Target, a lipocalin-like domain-containing protein from Chryseolinea: MKHLNRVFTLLILVSAALSFNGCKKDENKQSEEETQLNKLKSDQWTLTSAADPSDRTAEYPGMKLTISGNFTEGGTYHYTSTATSWPSVSPWKKEDDWKFQPAAISSGIVRQSDLQAMDYTLSNSDKTLTIHFTYSGPGFNNGRTESVEGDWTFVFTRP

Starting binder, a 121-residue nanobody: QVQLVESGGGLVQAGGSLRLSCAASGFTIRNAVVYWYRQAPGKEREWVAAINTDEGTARYADSVKGRFTISRDNAKNTVYLQMNSLKPEDTAVYYCNVQVLGPGRRSPQYWGQGTQVTVSA

Predicted starting complex, target first:
């Protein structure tokens, strides 16, 4: 995308001219959103715990999470999940679109099918992903009986 | 000090319309996702609709798609649920739920006390 500063710079010389001290790619610096998306896409995630806040980890045996989608500012991205088996009803939808929360890109996302707001944290050198949300809906996965309302935390790790 | 107040419920014949309001005070809904839920006696609470912080992004339960429309007026700090083509099955207490989005902590969640909608055959 042509930008005033880049157009100015390009006509001259990539100069770094204006340059800064330049060791940085200031003209091509990734936005915060692209940076966070790349971290989330960096590898497949493996569930290490799930809780509501009671331990529910055994309901999601072998769960893995994959983030996908090409970066666009304010964009809509996708996730898919697999597991050996799934509970009959769950606050976690197996796959959906999602977006970053614009006012909180490094800590917030919104699942698009029901607009469930979620907090996320990357920790342990971006190898641990913690997703937390208060769920008040009926759940997914075609179950029909038990309430899955609660204060849910899903923790994932990657290599 | 924080309040959500639903209004606009009442008794209506099948095929009729009602408009529910959820008015917030003590915080702004501008940065909040707002949900409508409903609960009939003896039944589980059911998600009905949600509206995101941006203009125009809304989601609906299959049971109400095409009949209900959620909208927001940030200047009035209020969310609306327009309910058309009402059926006896829509009879319930309708609740507004708000999740305020913010950095660095759990998003605060607020509930209203509900407004009764009764749809007669």
């Amino acid at each position: 995308m042509k930008h005033l500063n880049r157009v100015f710079t390009l006509l001259i010389l990539v100069s770094a001219a204006l340059s800064f001290n330049g060791c940085k790619k200031d003209e091509n610096k990734q936005s915060e959103e692209e940076t966070q998306l790349n971290k989330l896409k960096s590898d497949q995630w493996t569930l290490t715990s799930a809780a509501d806040p009671s331990d529910r980890t055994a309901e999601y045996p072998g769960m893995k999470l994959t983030i996908s989608g090409n970066f666009t500012e304010g964009g809509t991205y996708h996730y898919t999940s697999t597991a050996t088996s799934w509970p009959s009803v769950s606050p976690w939808k197996k796959e959906d679109d999602w977006k970053f929360q614009p006012a909180a890109i490094s800590s917030g996302i919104v699942r698009q099918s029901d607009l469930q707001a979620m907090d996320y944290t990357l920790s342990n050198s971006d190898k641990t992903l913690t997703i937390h949300f208060t769920y008040s809906g009926p759940g997914f996965n075609n179950g029909r009986t038990e309430s899955v309302e609660g204060d849910w935390t899903f923790v994932f790790t990657r290599p | 000090q924080v309040q959500l107040v639903e209004s606009g419920g009442g008794l209506v014949q099948a095929g009729g319309s009602l408009r529910l309001s959820c008015a917030a005070s003590g915080f702004t809904i501008r940065n909040a996702v707002v949900y409508w839920y409903r609960q009939a006696p003896g039944k589980e609470r059911e998600w009905v609709a949600a509206i995101n912080t941006d203009e125009g992004t809304a989601r609906y339960a299959d049971s109400v798609k095409g009949r209900f429309t959620i909208s927001r007026d940030n200047a009035k700090n209020t969310v609306y649920l327009q309910m058309n083509s009402l059926k006896p099955e829509d009879t319930a207490v309708y609740y507004c739920n708000v999740q305020v989005l913010g950095p660095g902590r759990r998003s605060p969640q607020y509930w209203g006390q509900g407004t009764q909608v009764t749809v007669s055959a």

The site comprised the target's strand segment L115–D119, strand residues including V110, H132 and T134, and nearby loops. Binder Y35, in CDR1, and several CDR2 residues surrounded target L115, while CDR3 reached target Q101, Q116, H132 and T134. Numbering is sequential along each chain, without antibody conventions. All structures and binding outcomes here were computed, and none was measured. Each candidate was made from the best design so far, termed the parent, and compared with it.

When T53W was introduced into CDR2, predicted binding was essentially unchanged. Threonine had made no steady contact, whereas tryptophan lay against target K99–P102 and V110. Losses elsewhere, including the salt bridge from binder R45 to target E149, may have cancelled this gain. The parent was retained.

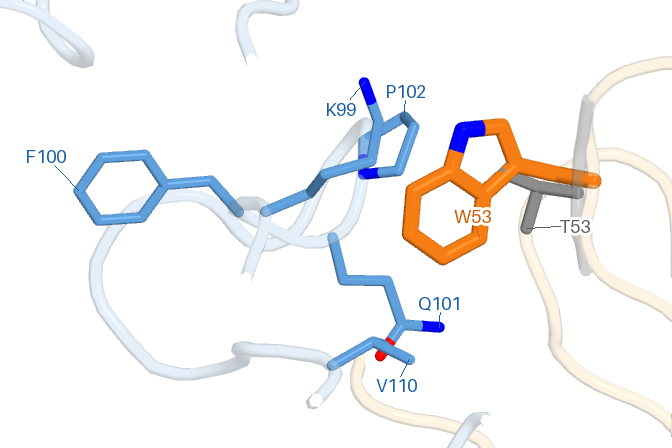
T53W beside target K99–P102 and V110, with the old binder overlaid on the new pose (old side chain gray, new orange, target blue). Dashes in these pictures mark polar contacts in a single prediction; the text follows the consensus of the predictions, so the two can differ.

Between the parent and Y35K+A50F+S107V, the predictions favored the parent by far. Binder Y35 had hydrogen-bonded to the backbone of target L115 and A117, binder A50 had packed against L115, and binder S107, in CDR3, had grazed target D119. The candidate could not be placed reliably, leaving its contacts unknown.

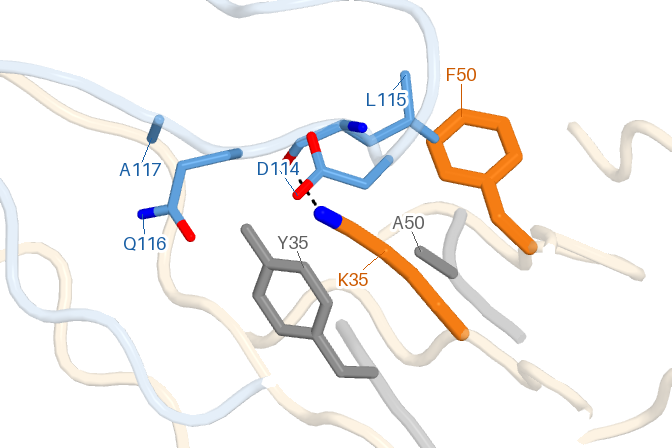
Y35K+A50F with target D114–A117.

Taken on its own, G102Y in CDR3 appeared to favor binding in the model. Glycine had only brushed target A104, tyrosine only brushed target S107, and binder Q99 lost its hydrogen bond to target Q116. The contacts did not explain the gain, although replacing a flexible glycine may have steadied the loop. This candidate became the parent.

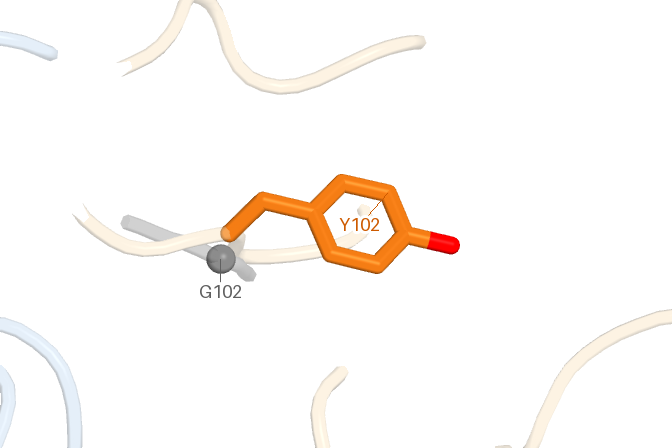
G102Y, with no target residue close enough to be drawn.

Assessment of R59S in CDR2 pointed to weaker predicted binding. Arginine had hydrogen-bonded to the backbone of target Q112 and packed against S113 and L115. Serine bonded to the S113 backbone instead and still touched L115, but probably covered too little of this loop. It was not kept.

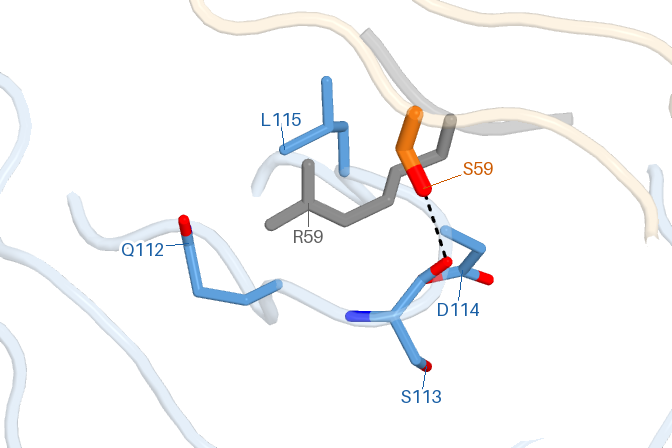
R59S with target Q112–L115.

The S107R mutant was expected to bind far less avidly than the parent. In the parent, binder S107 hydrogen-bonded to target D119 through both backbone and side chain. Arginine formed a salt bridge with D119 and reached target Q101, A117 and M118, but neighboring binder R106 lost hold of target H132. The bulkier residue may have displaced the loop despite its complementary charge.

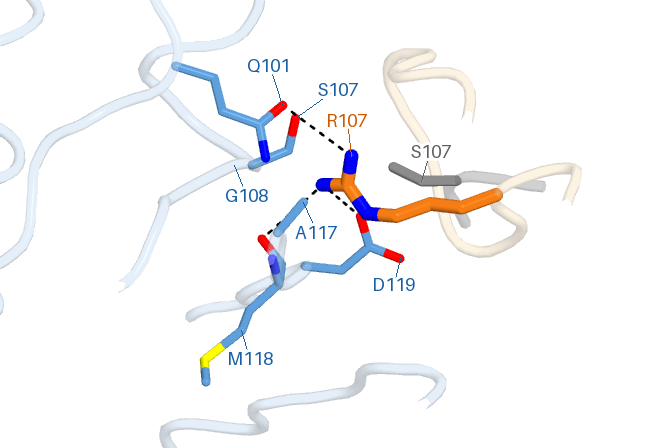
S107R with target Q101 and A117–D119.

With Y35N+A50P+S107D in place, predicted binding was severely impaired, and no dependable pose emerged. The substitutions removed the tyrosine from target L115–A117, put a strand-disrupting proline beside L115, and set an acid next to target D119. Any of these could have been responsible.

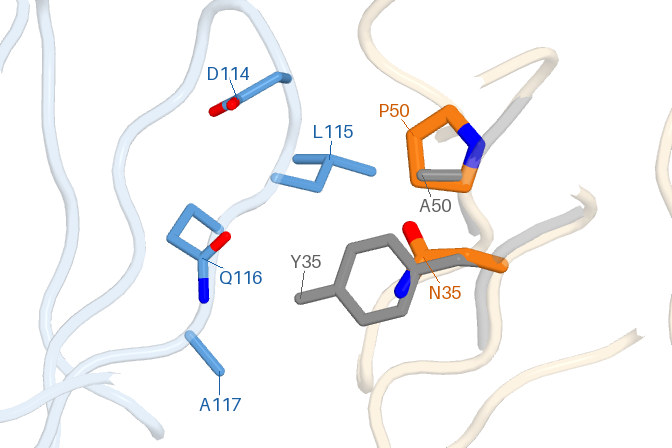
Y35N+A50P with target D114–A117, the variant overlaid on the parent's pose.

Of the parent and Y35L, the much stronger predicted binder was the parent. Leucine scarcely reached target D114 and replaced neither the tyrosine's packing on L115 and Q116 nor its backbone hydrogen bonds. Hydrophobicity alone seemed insufficient at a position that called for reach and a polar tip.

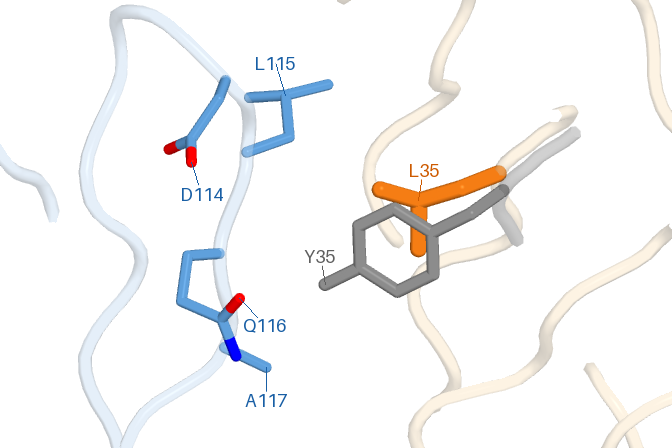
Y35L with target D114–A117.

Taken together, N52Y+S107Y+Q109L appeared to disfavor binding in the model. Binder residue 52 moved from target L115 to V110, residue 107 traded its hydrogen bonds with target D119 for packing and a bond to target Q101, and residue 109 stayed on target T134. Binder Y35 also lost its bond to the target A117 backbone, suggesting that the added bulk disturbed the central contacts.

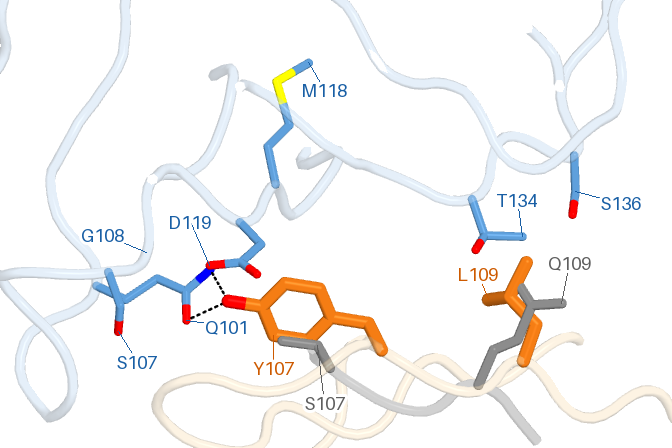
S107Y+Q109L with target Q101, M118, D119 and T134.

Evaluation of Q99H+R106T+S107R in CDR3 indicated much poorer predicted binding, with no trustworthy pose. Binder Q99 had hydrogen-bonded to the backbone of target T134, and binder R106 to target H132. Because S107R alone had already been very unfavorable, little could be learned about the other substitutions.

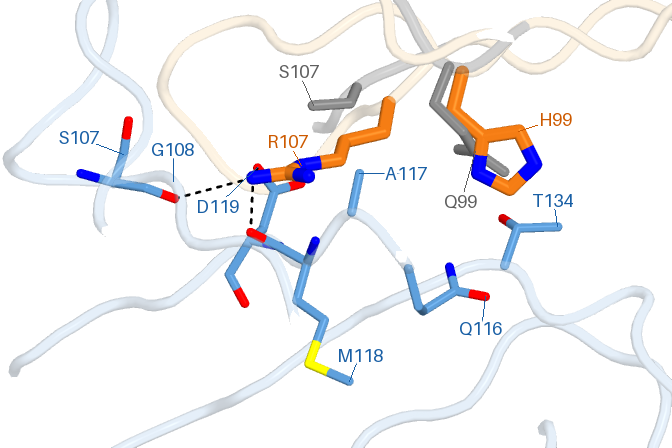
Q99H+S107R with target Q116–D119 and T134.

The V33L mutant, altered in CDR1, was predicted to bind less well than the parent. Both valine and leucine packed against target A117, but binder Y35 lost its packing on target Q116. The longer side chain may have nudged the tyrosine while adding little itself.

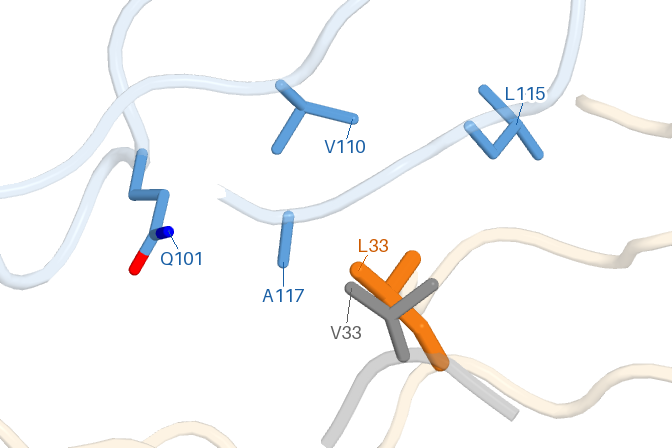
V33L with target Q101, V110, L115 and A117.

On introduction of A50Y+R106T+Q109K, the computed verdict was a large impairment, and the binder's placement became uncertain. The original residues had contacted target L115, H132 and T134, respectively. A ring might not fit where alanine met L115, but that effect was not isolated.

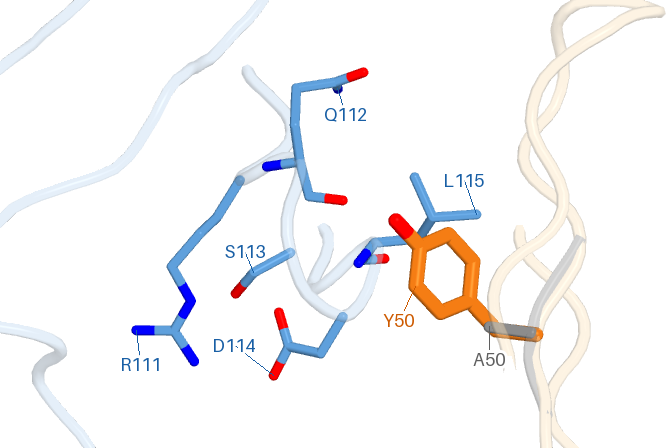
A50Y with target R111–L115, the variant overlaid on the parent's pose.

Comparison of the parent with Y35S+R106L+Q109N strongly favored the parent as the predicted binder. Serine at binder position 35 made no steady contact. Leucine still packed against target H132, without the arginine's hydrogen bond, and also engaged D119, while asparagine remained on target T134. Given the Y35L result, loss of the tyrosine was the likeliest cause.

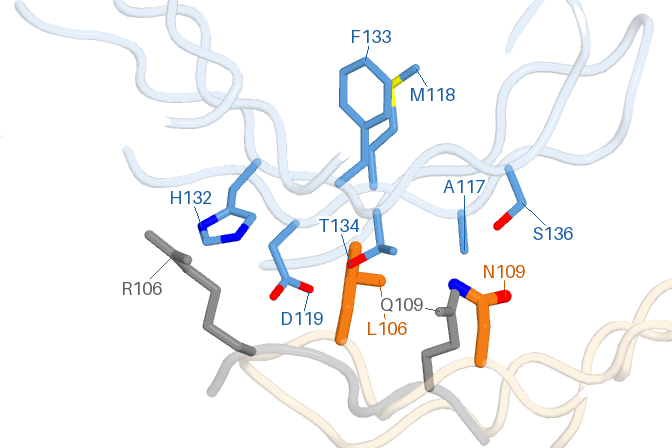
R106L+Q109N with target D119, H132 and T134.

By itself, G104P in CDR3 appeared to weaken modelled binding greatly. The glycine backbone had hydrogen-bonded to target S107, whereas proline had no lasting contact. Proline lacks an amide hydrogen and restricts backbone angles, and either property could have spoiled this turn.

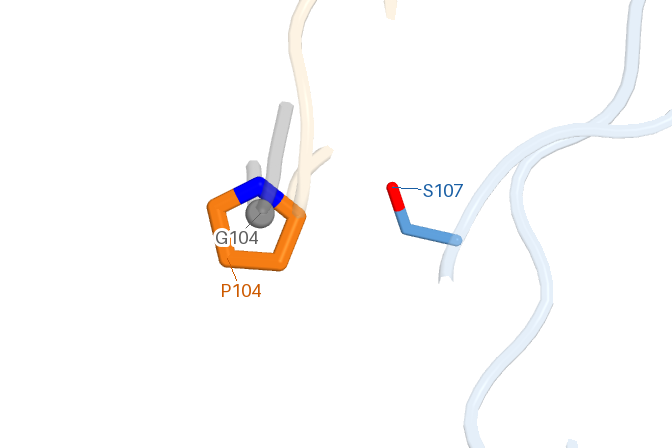
G104P with target S107.

Assessment of A58T+L101F+S107P pointed to stronger predicted binding. Binder L101 had packed only against target Q101, but phenylalanine also covered G108, V110 and A117. Proline packed against target D119 in place of the serine's hydrogen bonds, and residue 58 remained marginal to target L115. Binder T53 also gained a hydrogen bond to target Q101. A ring over a largely nonpolar patch was a plausible benefit, though no substitution was tested separately. All three were carried into the new parent.

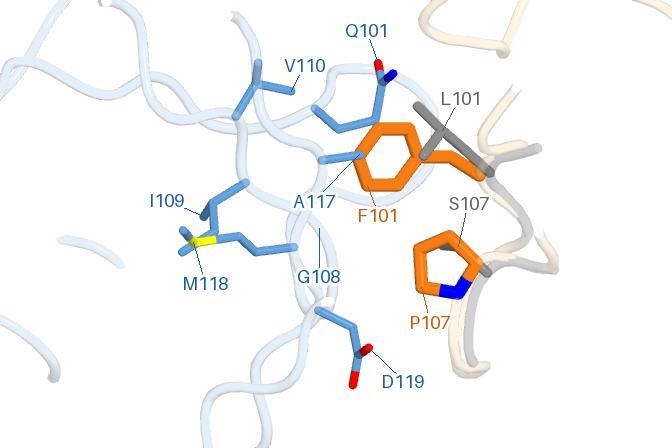
L101F+S107P with target Q101, G108, V110, A117 and D119.

The T53W mutant of this new parent was expected to bind less avidly than the parent did. Tryptophan lay against target F100–P102 and V110, but now replaced a threonine that hydrogen-bonded to target Q101. That added cost may explain why a formerly neutral substitution became unfavorable.

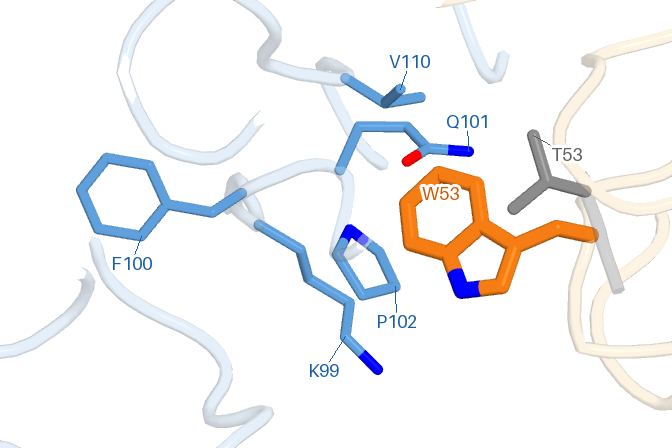
T53W with target K99–P102 and V110.

When N52L+T53W+E55G was introduced into CDR2, predicted binding stayed about level, and the parent was retained. Tryptophan made the same contacts as in the preceding candidate. Leucine kept the asparagine's contact with target L115 and added V110, while residue 55 had no steady contact in either form. N52L, E55G or both apparently offset the tryptophan's cost.

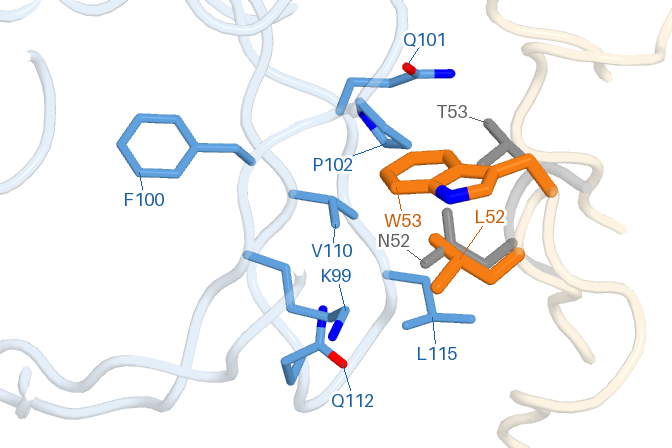
N52L+T53W with target F100–P102, V110 and L115.

Of the parent and R59Y+P103W+R106Q, the parent was predicted to bind far better. Binder R59 had held target Q112, S113 and L115, binder P103 had skimmed target A103, A104 and S107, and binder R106 had rested on target D119 and H132. Without a credible pose for the candidate, the loss could not be apportioned.

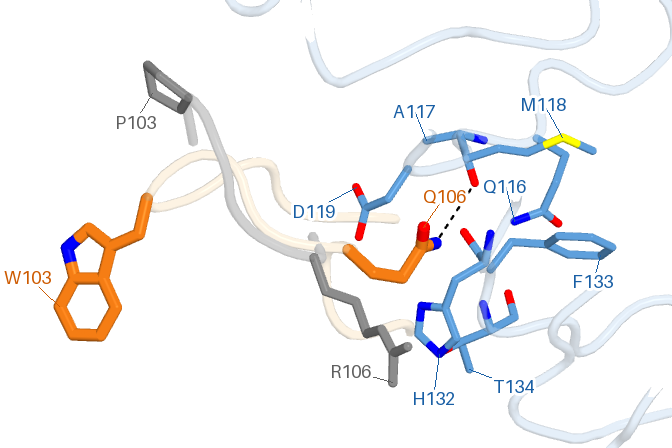
P103W+R106Q with target Q116–D119 and H132–T134.

As a set, T53S+Q99K+R106W appeared unfavorable for computed binding. Serine kept the hydrogen bond to target Q101 but lost the threonine's packing. Lysine packed against target A117 and T134 without the glutamine's hydrogen bonds to Q116 and the T134 backbone. Tryptophan retained target H132 but not D119. These losses presumably outweighed a new salt bridge between binder D54 and target K99.

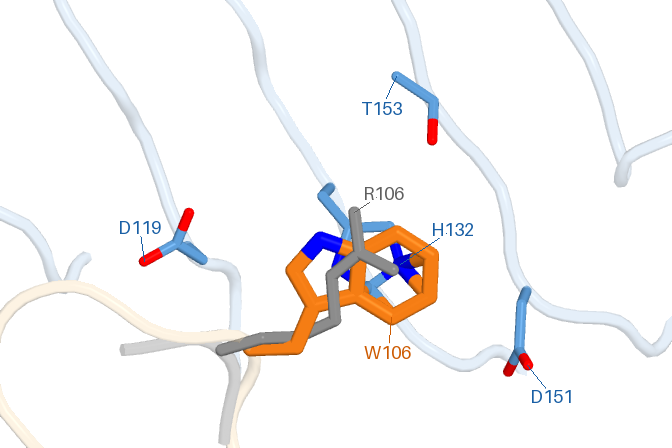
R106W with target D119, H132, D151 and T153.

The best design overall carried A58T+L101F+G102Y+S107P. It had a confidently modelled interface and was predicted to bind far better than the starting nanobody.

Final sequence: QVQLVESGGGLVQAGGSLRLSCAASGFTIRNAVVYWYRQAPGKEREWVAAINTDEGTTRYADSVKGRFTISRDNAKNTVYLQMNSLKPEDTAVYYCNVQVFYPGRRPPQYWGQGTQVTVSA

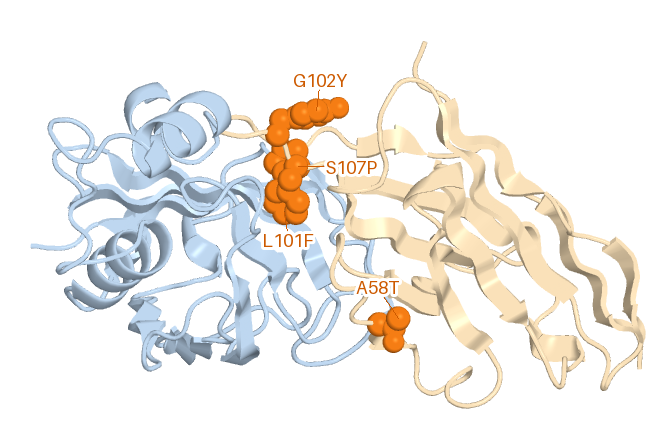
The final complex, with the target pale blue, the binder pale orange and side chains differing from the start shown as orange spheres.

For this target, the predictions favored an interface centered on target L115–A117. Binder position 35 was best served by tyrosine, which combined packing with hydrogen bonds to the target backbone, and every candidate replacing it fared far worse. Around it, the preferred binder residues were valine at 33, a long arginine at 59 and a small alanine at 50, although position 50 was varied only in combinations. Binder T53 supplied a hydrogen bond to target Q101.

In the binder's CDR3, the predictions favored tyrosine at 102 and glycine at 104. Support for phenylalanine at 101 over target V110 and A117, a compact proline at 107, hydrogen-bonding glutamine at 99 and arginine at 106 came only from combined substitutions. The changes to avoid were replacing binder Y35, shortening R59, putting proline at 104 and placing bulky residues at 107. Additional contacts, even a salt bridge, did not reliably improve predicted binding when existing ones were disturbed.